Target: DUF4357 domain-containing protein from Lachnospiraceae; the sequence shown may be one domain of it: MRVRLKTRNSNVWAEGVYSKDKFIVKAGGKIRKDFSQHVRGGKAALSYRKNKEYVDGDGNIIKDCEFKSPSTAAQFVTGTSINGMLAWKTKDGKSLKASVAEE
Starting antibody, heavy chain (HC) and light chain (LC), numbered sequentially along each chain: VH: QVQLQESGPGLVKPSETLSLTCTVSGYSIKYLFYWGWIRQPPGKGLEWIGSINESGSTNYNPSLKTRVTISVDTSKNQFSLKLSSVTAADTAVYYCARSLLYESLFSDRPRLRIDIWGQGTMVTVSS VL: QSALTQPPSASGSPGQSVTISCTGTSSDIGDSDSVSWYQQHPGKAPKLMIYEVDKRASGVPDRFSGSKSGNTASLTVSGLQAEDEADYYCSSLTSSGVVVFGGGTKLTVL

Co-folded model of the target and the binder:
């Protein structure tokens, strides 16, 4: 399932692929440079953020990043604790939660 | 902080080869970016010359393709431009630049942004 | 010879809004999601302001915005300030993977 996340000011965004077993954040997007003061359960998100092979010093996502959940992927992009099932949207603007519930 | 700096001769004789080097600091050129050249004749607009990625794959402006070679030297963290058979029309400020090129899930075309530019170097073609 | 057409000049007074257009073919603008805008002050290198039509580069004020309708992309600068006086270039990634630029627009703040 192809999804995207975009913040209000358009300077933090990403595209992703949601599947049952994993969430892939695609290269091309831009992470928020700062994290919130309380980042939890985000070891994979922090690991990618610190690795210059995947994220450069300007917050560009330069290589695909794999996560176990949409929420960890959203935390990687936004630097905040958010509900990834609500934050990631399909092309039509539906959340992952809404899209899964229609099955 | 990533910085790009152009270097090379400021004067080149007609019919000779223009040769420039861009030195990248603050980032390794071996990572997944395209490294390119753009030029600007005095008082005129920007013209894209071409780019190269870390594996040596190139893409050139068709109008210049027969005269252009872009190469990368990862051991020196540099990339270069050679433009052969120059004329006065090749007189310009030459910029090196970094771009991110990626495939979008919502488009059948790749997407690109040129996010870091060198300060530019003037090259004059004159006898 | 620019593949993308921009007005050669634009002007506005401090605090006003100005829109700069960039027109091309369907291949170069209409179907391209890689329309970018660069600001260039005299004697300086270009600076990325907007990419992918409407995304602001880091550090760019939110008074700079981009849009596209049909084969025309637009840069809007609201709340004009003296430092906005510069040349502005649009660019696009074409279907053949070539980067093309507009001819540039000199923005004057009156």
């Amino acid at each position: 399932m192809r999804v995207r996340l975009k913040t209000r000011n358009s300077n933090v965004w990403a595209e992703g692929v949601y599947s049952k077993d994993k969430f892939i954040v695609k290269a091309g997007g831009k992470i928020r440079k700062d994290f919130s003061q309380h980042v939890r359960g985000g070891k994979a998100a922090l690991s990618y953020r610190k690795n210059k092979e995947y994220v450069d010093g300007d917050g560009n996502i330069i290589k695909d990043c794999e996560f176990k959940s949409p929420s960890t992927a959203a935390q990687f992009v936004t630097g905040t604790s958010i509900n990834g099932m609500l934050a990631w949207k399909t092309k039509d603007g539906k959340s992952l939660k809404a899209s899964v519930a229609e099955e | 902080q990533v910085q790009l700096q152009e270097s090379g001769p400021g004067l080149v004789k007609p019919s000779e080869t223009l040769s420039l080097t861009c030195t990248v600091s603050g980032y390794s050129i071996k990572y997944l970016f395209y490294w390119g050249w753009i030029r600007q004749p005095p008082g005129k607009g920007l013209e894209w010359i071409g780019s190269i990625n870390e594996s040596g794959s190139t893409n050139y402006n068709p109008s210049l393709k027969t005269r252009v070679t872009i190469s990368v030297d990862t051991s020196k963290n540099q990339f270069s431009l050679k433009l052969s058979s120059v004329t006065a029309a090749d007189t310009a400020v030459y910029y090196c630049a970094r771009s991110l090129l990626y495939e979008s899930l919502f488009s059948d075309r790749p997407r690109l942004r040129i996010d870091i530019w060198g300060q530019g170097t003037m090259v004059t073609v004159s006898s | 010879q620019s593949a993308l057409t921009q007005p050669p000049s634009a002007s506005g007074s401090p605090g006003q809004s100005v829109t700069i257009s960039c027109t091309g073919t369907s291949s170069d603008i209409g179907d391209s999601d890689s329309v970018s805008w660069y600001q260039q002050h005299p004697g300086k290198a270009p600076k990325l302001m907007i990419y992918e039509v409407d995304k602001r580069a880091s550090g760019v004020p939110d008074r700079f915005s981009g849009s596209k309708s049909g084969n025309t992309a637009s840069l809007t600068v609201s709340g004009l300030q003296a430092e906005d006086e510069a040349d502005y270039y649009c660019s696009s990634l074409t279907s053949s993977g070539v980067v093309v630029f507009g001819g540039g627009t000199k923005l004057t703040v009156l």
Every structure and every binding outcome described here is calculated by a model; none has been measured in an experiment.

Problem: The first variant carries two HC mutations, F33H and S104E. In the template, Phe33 packs against the target's Asp56 and Ile62, while Ser104 hydrogen-bonds to the target's Glu15. How does the pair affect predicted affinity?

Solution: Predicted affinity is far lower, and the template stays as it is. The model finds no reliable placement for the variant, so its new contacts can't be read. One likely factor is charge: Glu104 would bring a second negative group towards Glu15. The two mutations are not separated.

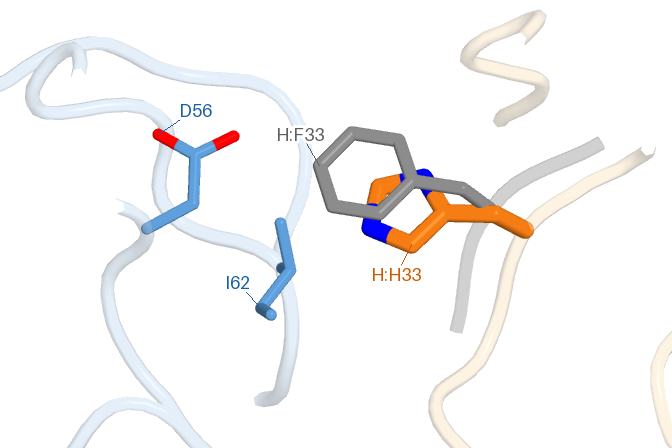
Close-up of HC F33H with the target's Asp56 and Ile62; the old side chain is gray, the new one orange and the target's residues blue. Each close-up shows one of several predicted models, with close polar atoms joined by dashes; a bond that most other predictions lack is treated as absent in the text.

Problem: Next come HC L32F and F106K. Leu32 packs on the target's Lys63. Phe106 lies against Arg2, Val3, Arg4, Glu15 and Lys91 of the target. Does the template gain or lose from the exchange?

Solution: The pair is predicted to be severely damaging, and the template is kept. Again the modelled complex is too uncertain to list contacts. Lys106 would put a positive charge among Arg2, Arg4 and Lys91, which probably repels, though L32F may contribute too.

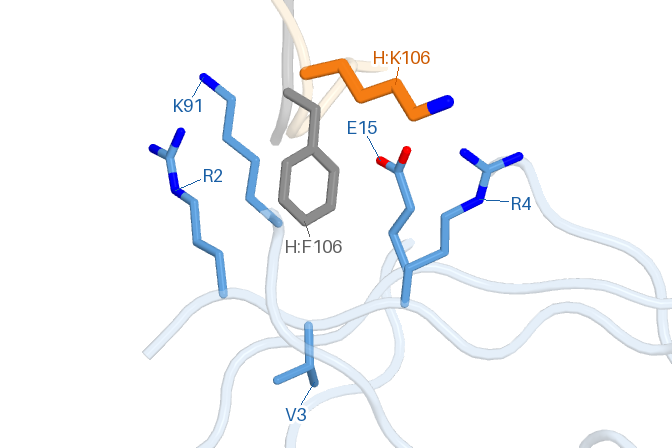
Close-up of HC F106K with the target's Arg2, Val3, Arg4, Glu15 and Lys91.

Problem: HC Y31H and R111S are made together. Tyr31 packs on the target's Lys52 and Glu53, and Arg111 forms a salt bridge with Glu15. What becomes of the modelled interaction?

Solution: It gets much weaker, so the template is unchanged. His31 keeps only a marginal contact with Glu53, and Ser111 has no lasting contact with the target. Tyr102 now packs on and hydrogen-bonds to Glu15, and the backbone of Glu103 bonds to Lys26, but Leu105 loses Val17. The likely cost is the lost salt bridge, since serine carries no charge; the share due to Y31H is unknown.

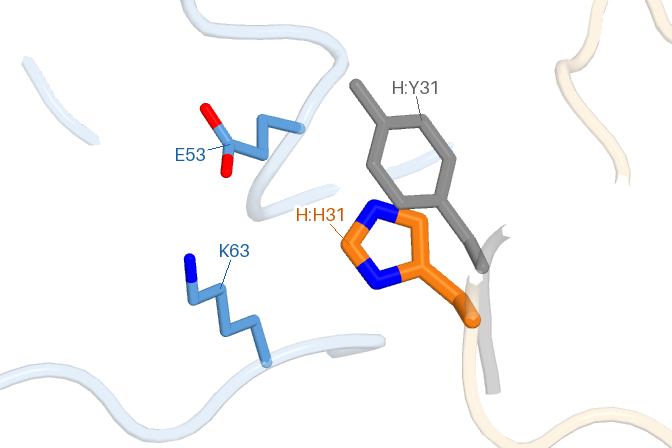
Close-up of HC Y31H with the target's Glu53 and Lys63, the old binder laid onto the new pose.

Problem: HC L32F returns, this time with F106L. The template's Leu32 packs on the target's Lys63, and its Phe106 covers Arg2, Val3, Arg4, Glu15 and Lys91. Is leucine an adequate stand-in for phenylalanine here?

Solution: This variant ranks far lower, and the template stands. No dependable pose emerges. Leucine is nonpolar but smaller than phenylalanine and has no ring, so it may cover this patch less well. Because L32F is present again, position 106 can't take all the blame.

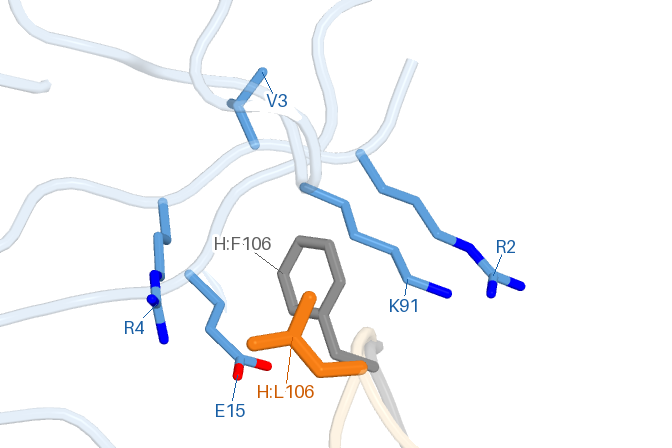
Close-up of HC F106L with the target's Arg2, Val3, Arg4, Glu15 and Lys91.

Problem: Three mutations are combined: HC L105A, HC F106I and LC D54Y. Leu105 packs on the target's Glu15, Gly16, Val17 and Lys26, and its backbone hydrogen-bonds to Arg2 and Glu15. Phe106 packs on Arg2, Val3, Arg4, Glu15 and Lys91. LC Asp54 forms a salt bridge with Lys6. Where does the variant rank?

Solution: It ranks lower, and the template is retained. Ala105 keeps both backbone bonds but packs only on Glu15. Ile106 loses Val3 and Lys91, and Tyr54 has just a faint contact with Arg4 and Lys6. Smaller side chains at 105 and 106 probably leave less packing, while the salt bridge to Lys6 also disappears.

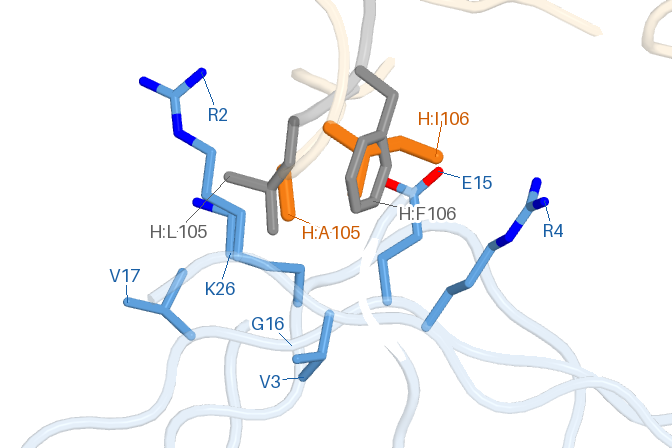
Close-up of HC L105A and F106I with the target's Arg2, Val3, Arg4, Glu15, Gly16, Val17 and Lys26.

Problem: HC F33Y is paired with LC K55H. Phe33 packs on the target's Asp56 and Ile62; LC Lys55 packs on Trp13. Is the pair advantageous, tolerated or damaging?

Solution: It is predicted to be damaging, and the template does not change. Yet Tyr33 keeps both packing contacts and adds a hydrogen bond to Asp56, while His55 packs on Lys6 as well as Trp13. Leu105 gains Arg2 and Leu100 loses Gly28. These contacts don't explain the lower rank.

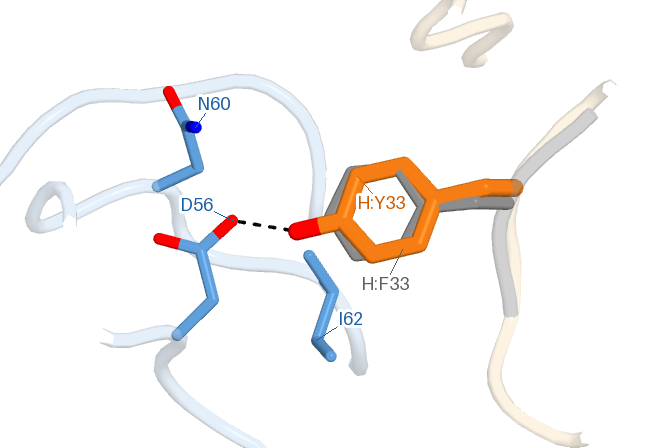
Close-up of HC F33Y with the target's Asp56, Asn60 and Ile62.

Problem: HC Y102Q is joined by LC K55Y and S58E. Tyr102 packs on the target's Trp13, Ala27 and Gly28, LC Lys55 packs on Trp13, and LC Ser58 hydrogen-bonds to Lys30. How does the variant compare with the template?

Solution: Predicted affinity drops sharply, and the template remains in place. The model can't settle on how this variant sits. Glutamine lacks the aromatic ring that tyrosine offers Trp13, a plausible loss, but three simultaneous mutations leave the cause open.

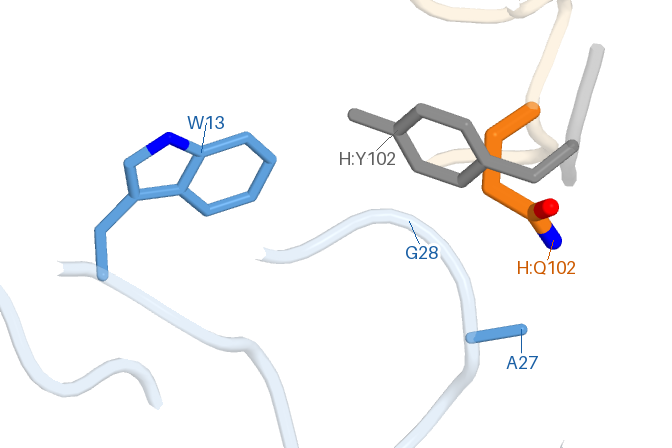
Close-up of HC Y102Q with the target's Trp13, Ala27 and Gly28.

Problem: Two LC mutations follow, K55R and G97N. Lys55 packs on the target's Trp13; Gly97 has no steady contact with the target. What does the model make of them?

Solution: The variant ranks higher and becomes the new template. Arg55 still packs on Trp13, and Asn97 remains out of contact. HC Leu105 gains Arg2, whereas HC Tyr102 loses Ala27 and LC Asp54 loses its salt bridge with Lys6. The contact changes give no clear reason for the gain, which belongs to the pair.

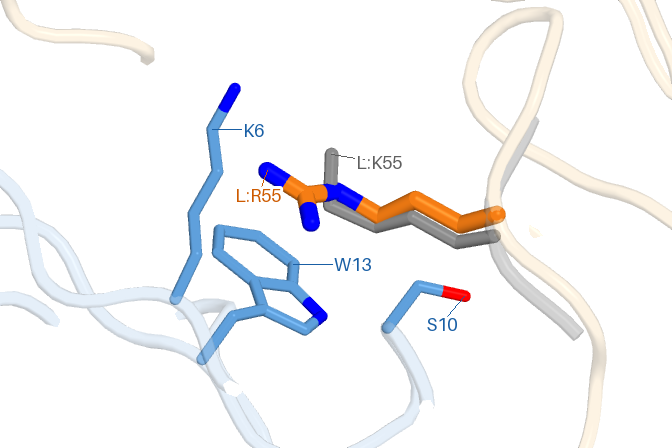
Close-up of LC K55R with the target's Lys6, Ser10 and Trp13.

Problem: HC F33Y is tried again, now on the template with LC Arg55 and Asn97, and alongside LC A57M. Phe33 packs on the target's Asp56 and Ile62; LC Ala57 has no steady target contact. Does the modelled interaction strengthen?

Solution: Yes, it gets stronger, and both mutations enter the template. Tyr33 keeps its packing and hydrogen-bonds to Asp56, and Met57 lightly meets Asn11 and Lys30. Elsewhere, HC Glu103 forms a salt bridge with Lys26 and HC Arg111 packs on Trp13, while HC Ser104 loses its bond to Glu15. Tyrosine probably suits this spot by keeping the ring and adding a polar group, though A57M may share the credit.

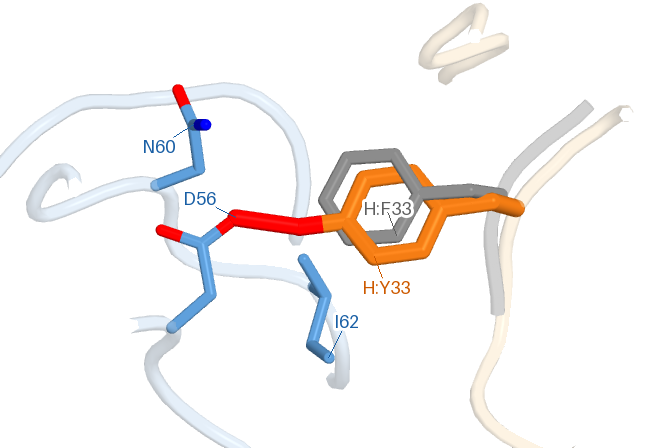
Close-up of HC F33Y with the target's Asp56, Asn60 and Ile62.

Problem: HC Y34R and L105Q are introduced. Tyr34 has no steady contact with the target. Leu105 packs on Arg2, Glu15, Gly16, Val17 and Lys26, with backbone hydrogen bonds to Arg2 and Glu15. Can a polar side chain serve at 105?

Solution: The pair is predicted to be tolerated: it ranks about level with the template, which is not replaced. Gln105 keeps the backbone bonds and the packing on Arg2, Glu15 and Lys26, but loses Gly16 and Val17. Tyr33 gains a bond to Asn60, while Tyr27 loses its bond to Lys52, Arg111 its packing on Trp13 and LC Ser58 its bond to Asn11. Glutamine's polarity plausibly suits the charged residues it still touches.

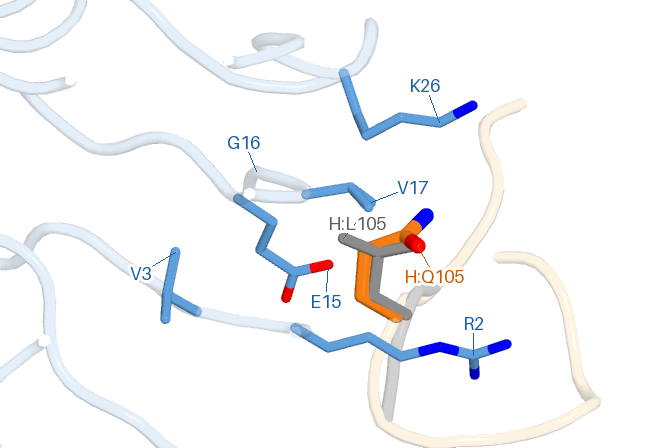
Close-up of HC L105Q with the target's Arg2, Val3, Glu15, Gly16, Val17 and Lys26.

Problem: HC Y27W is combined with LC R55K. The side chain of Tyr27 hydrogen-bonds to the backbone of the target's Lys52 and packs on Asp56. LC Arg55 hydrogen-bonds to the backbone of Ser10 and packs on Trp13. What is the effect?

Solution: Predicted affinity is lower, and the template carries on unaltered. Trp27 packs on Lys52, Asp56 and Ile62 but loses the hydrogen bond; Lys55 keeps Trp13 but loses Ser10. HC Glu103 also loses its salt bridge with Lys26. The lost polar contacts may outweigh the wider packing, with neither mutation singled out.

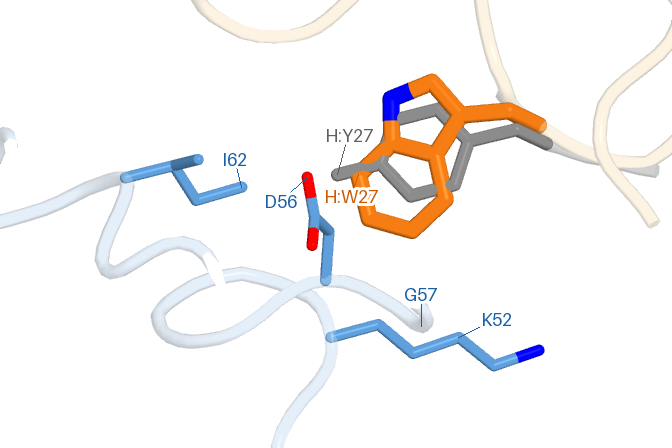
Close-up of HC Y27W with the target's Lys52, Asp56, Gly57 and Ile62.

Problem: HC L105Q reappears, beside N53E. Leu105 packs on the target's Arg2, Glu15, Gly16, Val17 and Lys26 and makes backbone bonds to Arg2 and Glu15; Asn53 has no steady target contact. Does the new partner matter?

Solution: This combination ranks far lower, and the template is kept. Its pose is too unsure to interpret. Since L105Q with Y34R comes out level, N53E is a suspect, but the contacts offer no explanation and the two mutations may act together.

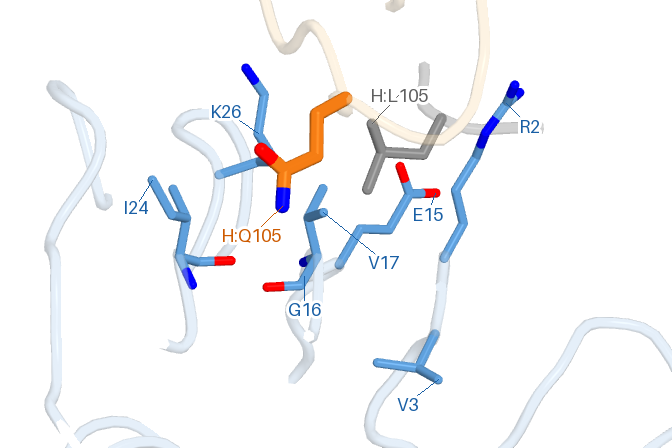
Close-up of HC L105Q with the target's Arg2, Val3, Glu15, Gly16, Val17, Ile24 and Lys26, the variant laid onto the earlier design's pose.

Problem: HC F106Y keeps an aromatic ring, and LC R55L accompanies it. Phe106 packs on the target's Arg2, Val3, Arg4, Glu15 and Lys91; LC Arg55 bonds to the backbone of Ser10 and packs on Trp13. Is the variant an improvement?

Solution: No, it ranks lower, and the template holds. Tyr106 hydrogen-bonds to the backbone of Arg2 and Val3, but packs only on Arg2, Glu15 and Lys91. Leu55 packs on Lys6 and Trp13 without the bond to Ser10. HC Arg111 loses Trp13 and HC Arg113 loses Lys30. Leucine's lack of a polar group probably accounts for the missing Ser10 bond; the overall drop can't be assigned to either mutation.

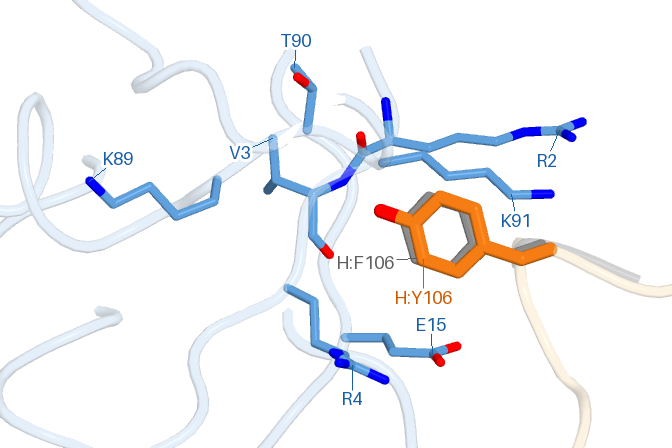
Close-up of HC F106Y with the target's Arg2, Val3, Arg4, Glu15, Lys89, Thr90 and Lys91.

Problem: HC Y31I and F106V both install smaller, nonpolar side chains. Tyr31 packs on the target's Lys52, Glu53 and Ile62, and Phe106 on Arg2, Val3, Arg4, Glu15 and Lys91. How much do they alter predicted affinity?

Solution: They lower it greatly, and the template is not updated. Ile31 retains only Ile62, and Val106 only Arg4. HC Asp108 gains a salt bridge with Arg2, but Tyr27 loses its bond to Lys52 and Arg111 its packing on Trp13. The likely reason is lost side-chain bulk at both positions.

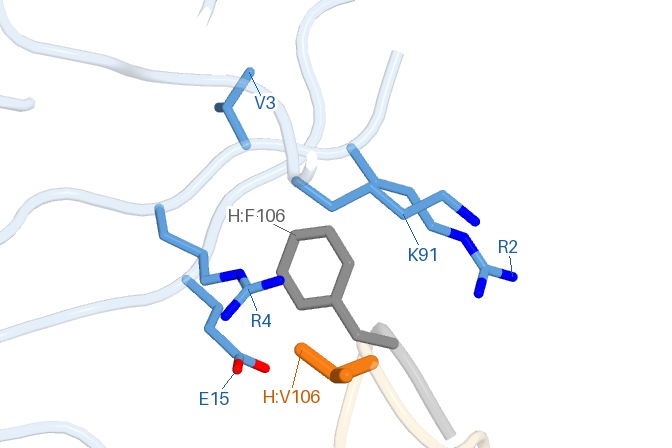
Close-up of HC F106V with the target's Arg2, Val3, Arg4, Glu15 and Lys91.

Problem: HC R113Q and D115T remove two charges. Arg113 hydrogen-bonds to the backbone of the target's Gly28 and to Asn60, and packs on Lys30. Asp115 bonds to Asn60 but sits near the like-charged Asp58. Does the trade pay off?

Solution: The modelled interaction becomes much weaker, so the template stays. Gln113 bonds only to Lys30, and Thr115 has no steady contact. HC Ser104 bonds to Glu15 and LC Tyr51 packs on Lys30, but HC Tyr27 loses both its contacts and HC Tyr31 loses Lys52. Losing the bonds to Gly28 and Asn60 probably costs more than easing the repulsion near Asp58 returns.

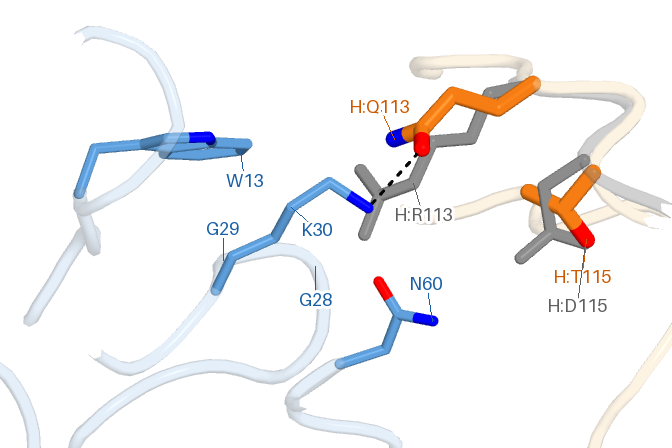
Close-up of HC R113Q and D115T with the target's Trp13, Gly28, Gly29, Lys30 and Asn60.

Problem: HC Y27L and R113G are made together. Tyr27 bonds to the backbone of the target's Lys52 and packs on Asp56. Arg113 bonds to the backbone of Gly28 and to Asn60, and packs on Lys30. What is the prediction?

Solution: The pair is predicted to be highly damaging, leaving the template as before. No trustworthy pose is available. Neither leucine nor glycine has a side chain able to hydrogen-bond, so the original polar contacts are probably lost, but the two effects can't be divided.

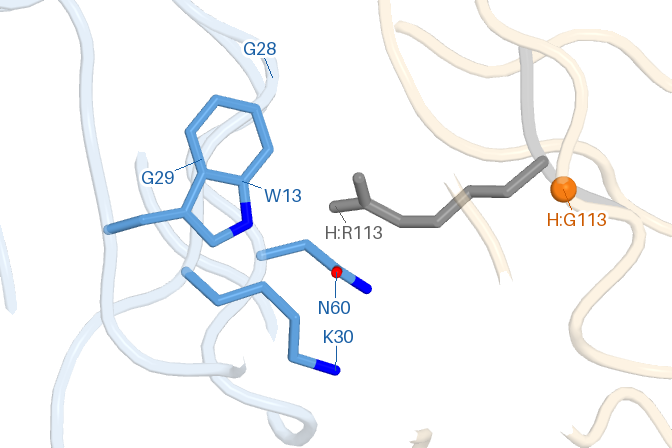
Close-up of HC R113G with the target's Trp13, Gly28, Gly29, Lys30 and Asn60, the variant laid onto the earlier design's pose.

Problem: HC L105Q is combined with W35S and L112T. Trp35 and Leu112 have no steady target contact. Leu105 packs on Arg2, Glu15, Gly16, Val17 and Lys26, and its backbone bonds to Arg2 and Glu15. Where does this variant rank?

Solution: It ranks higher, and all three mutations are adopted. Gln105 keeps its backbone bonds and its packing on Arg2, Glu15 and Lys26, but not on Gly16 or Val17. Ser35 and Thr112 stay out of contact, and Tyr27 loses its contacts with Lys52 and Asp56. The contacts show no source for the gain, and L105Q alone can't be credited.

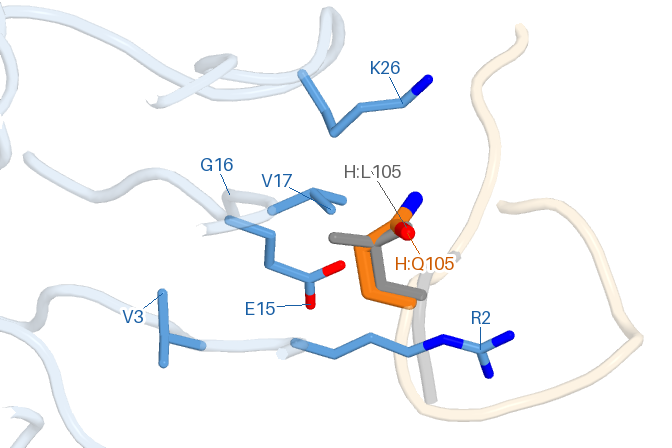
Close-up of HC L105Q with the target's Arg2, Val3, Glu15, Gly16, Val17 and Lys26.

This variant is the overall best, predicted to rank far above the starting antibody, with a confidently modelled interface. It carries HC F33Y, W35S, L105Q and L112T, and LC K55R, A57M and G97N.
Final antibody, HC and LC: VH: QVQLQESGPGLVKPSETLSLTCTVSGYSIKYLYYSGWIRQPPGKGLEWIGSINESGSTNYNPSLKTRVTISVDTSKNQFSLKLSSVTAADTAVYYCARSLLYESQFSDRPRTRIDIWGQGTMVTVSS VL: QSALTQPPSASGSPGQSVTISCTGTSSDIGDSDSVSWYQQHPGKAPKLMIYEVDRRMSGVPDRFSGSKSGNTASLTVSGLQAEDEADYYCSSLTSSNVVVFGGGTKLTVL

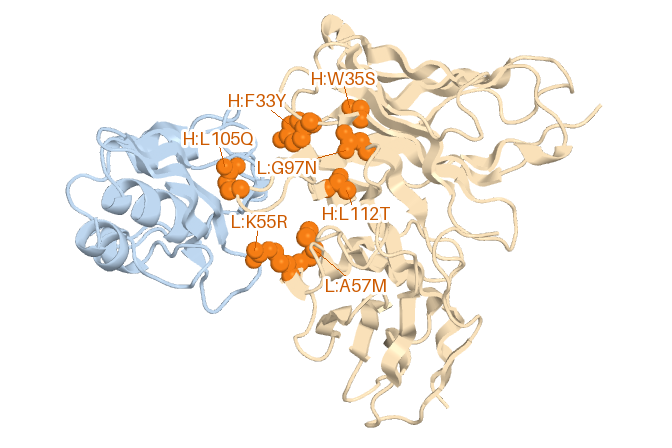
The whole final complex, with the target pale blue, the binder pale orange, and the side chains that differ from the start shown as orange spheres.

What does this target want from a binder? The predictions favor a large, nonpolar aromatic at HC 106, against the target's Arg2, Val3, Arg4, Glu15 and Lys91. Lysine, leucine, isoleucine, valine and tyrosine all appear in lower-ranking variants there, though always with other mutations. Next to it, HC 105 accepts glutamine in some combinations, and its backbone bonds to Arg2 and Glu15 persist in every variant whose pose can be read.

Around Asp56 and Ile62, the predictions favor tyrosine at HC 33, although its benefit depends on the accompanying mutations. Tyr31 is best kept: histidine and isoleucine there both come with large losses. Tyr27 is less clear-cut, since tryptophan and leucine accompany losses, yet the final design does without its contacts.

Arginines suit several places. HC Arg98, never varied, forms salt bridges with Asp56 and Asp58. HC Arg111 pairs with Glu15, and HC Arg113 reaches Gly28, Lys30 and Asn60; variants that replace either one rank far lower. At LC 55, beside Trp13 and Ser10, arginine is in the best designs, while histidine, tyrosine, lysine and leucine occur in variants that fall below their templates. An aromatic at HC 102 also seems worth keeping near Trp13.

The predictions advise against positive charge at HC 106, small side chains there, and giving up the arginines at HC 111 and 113. They also urge caution with HC N53E and L32F, which appear only in variants with large losses. Because every variant combines mutations, these are leanings rather than isolated effects.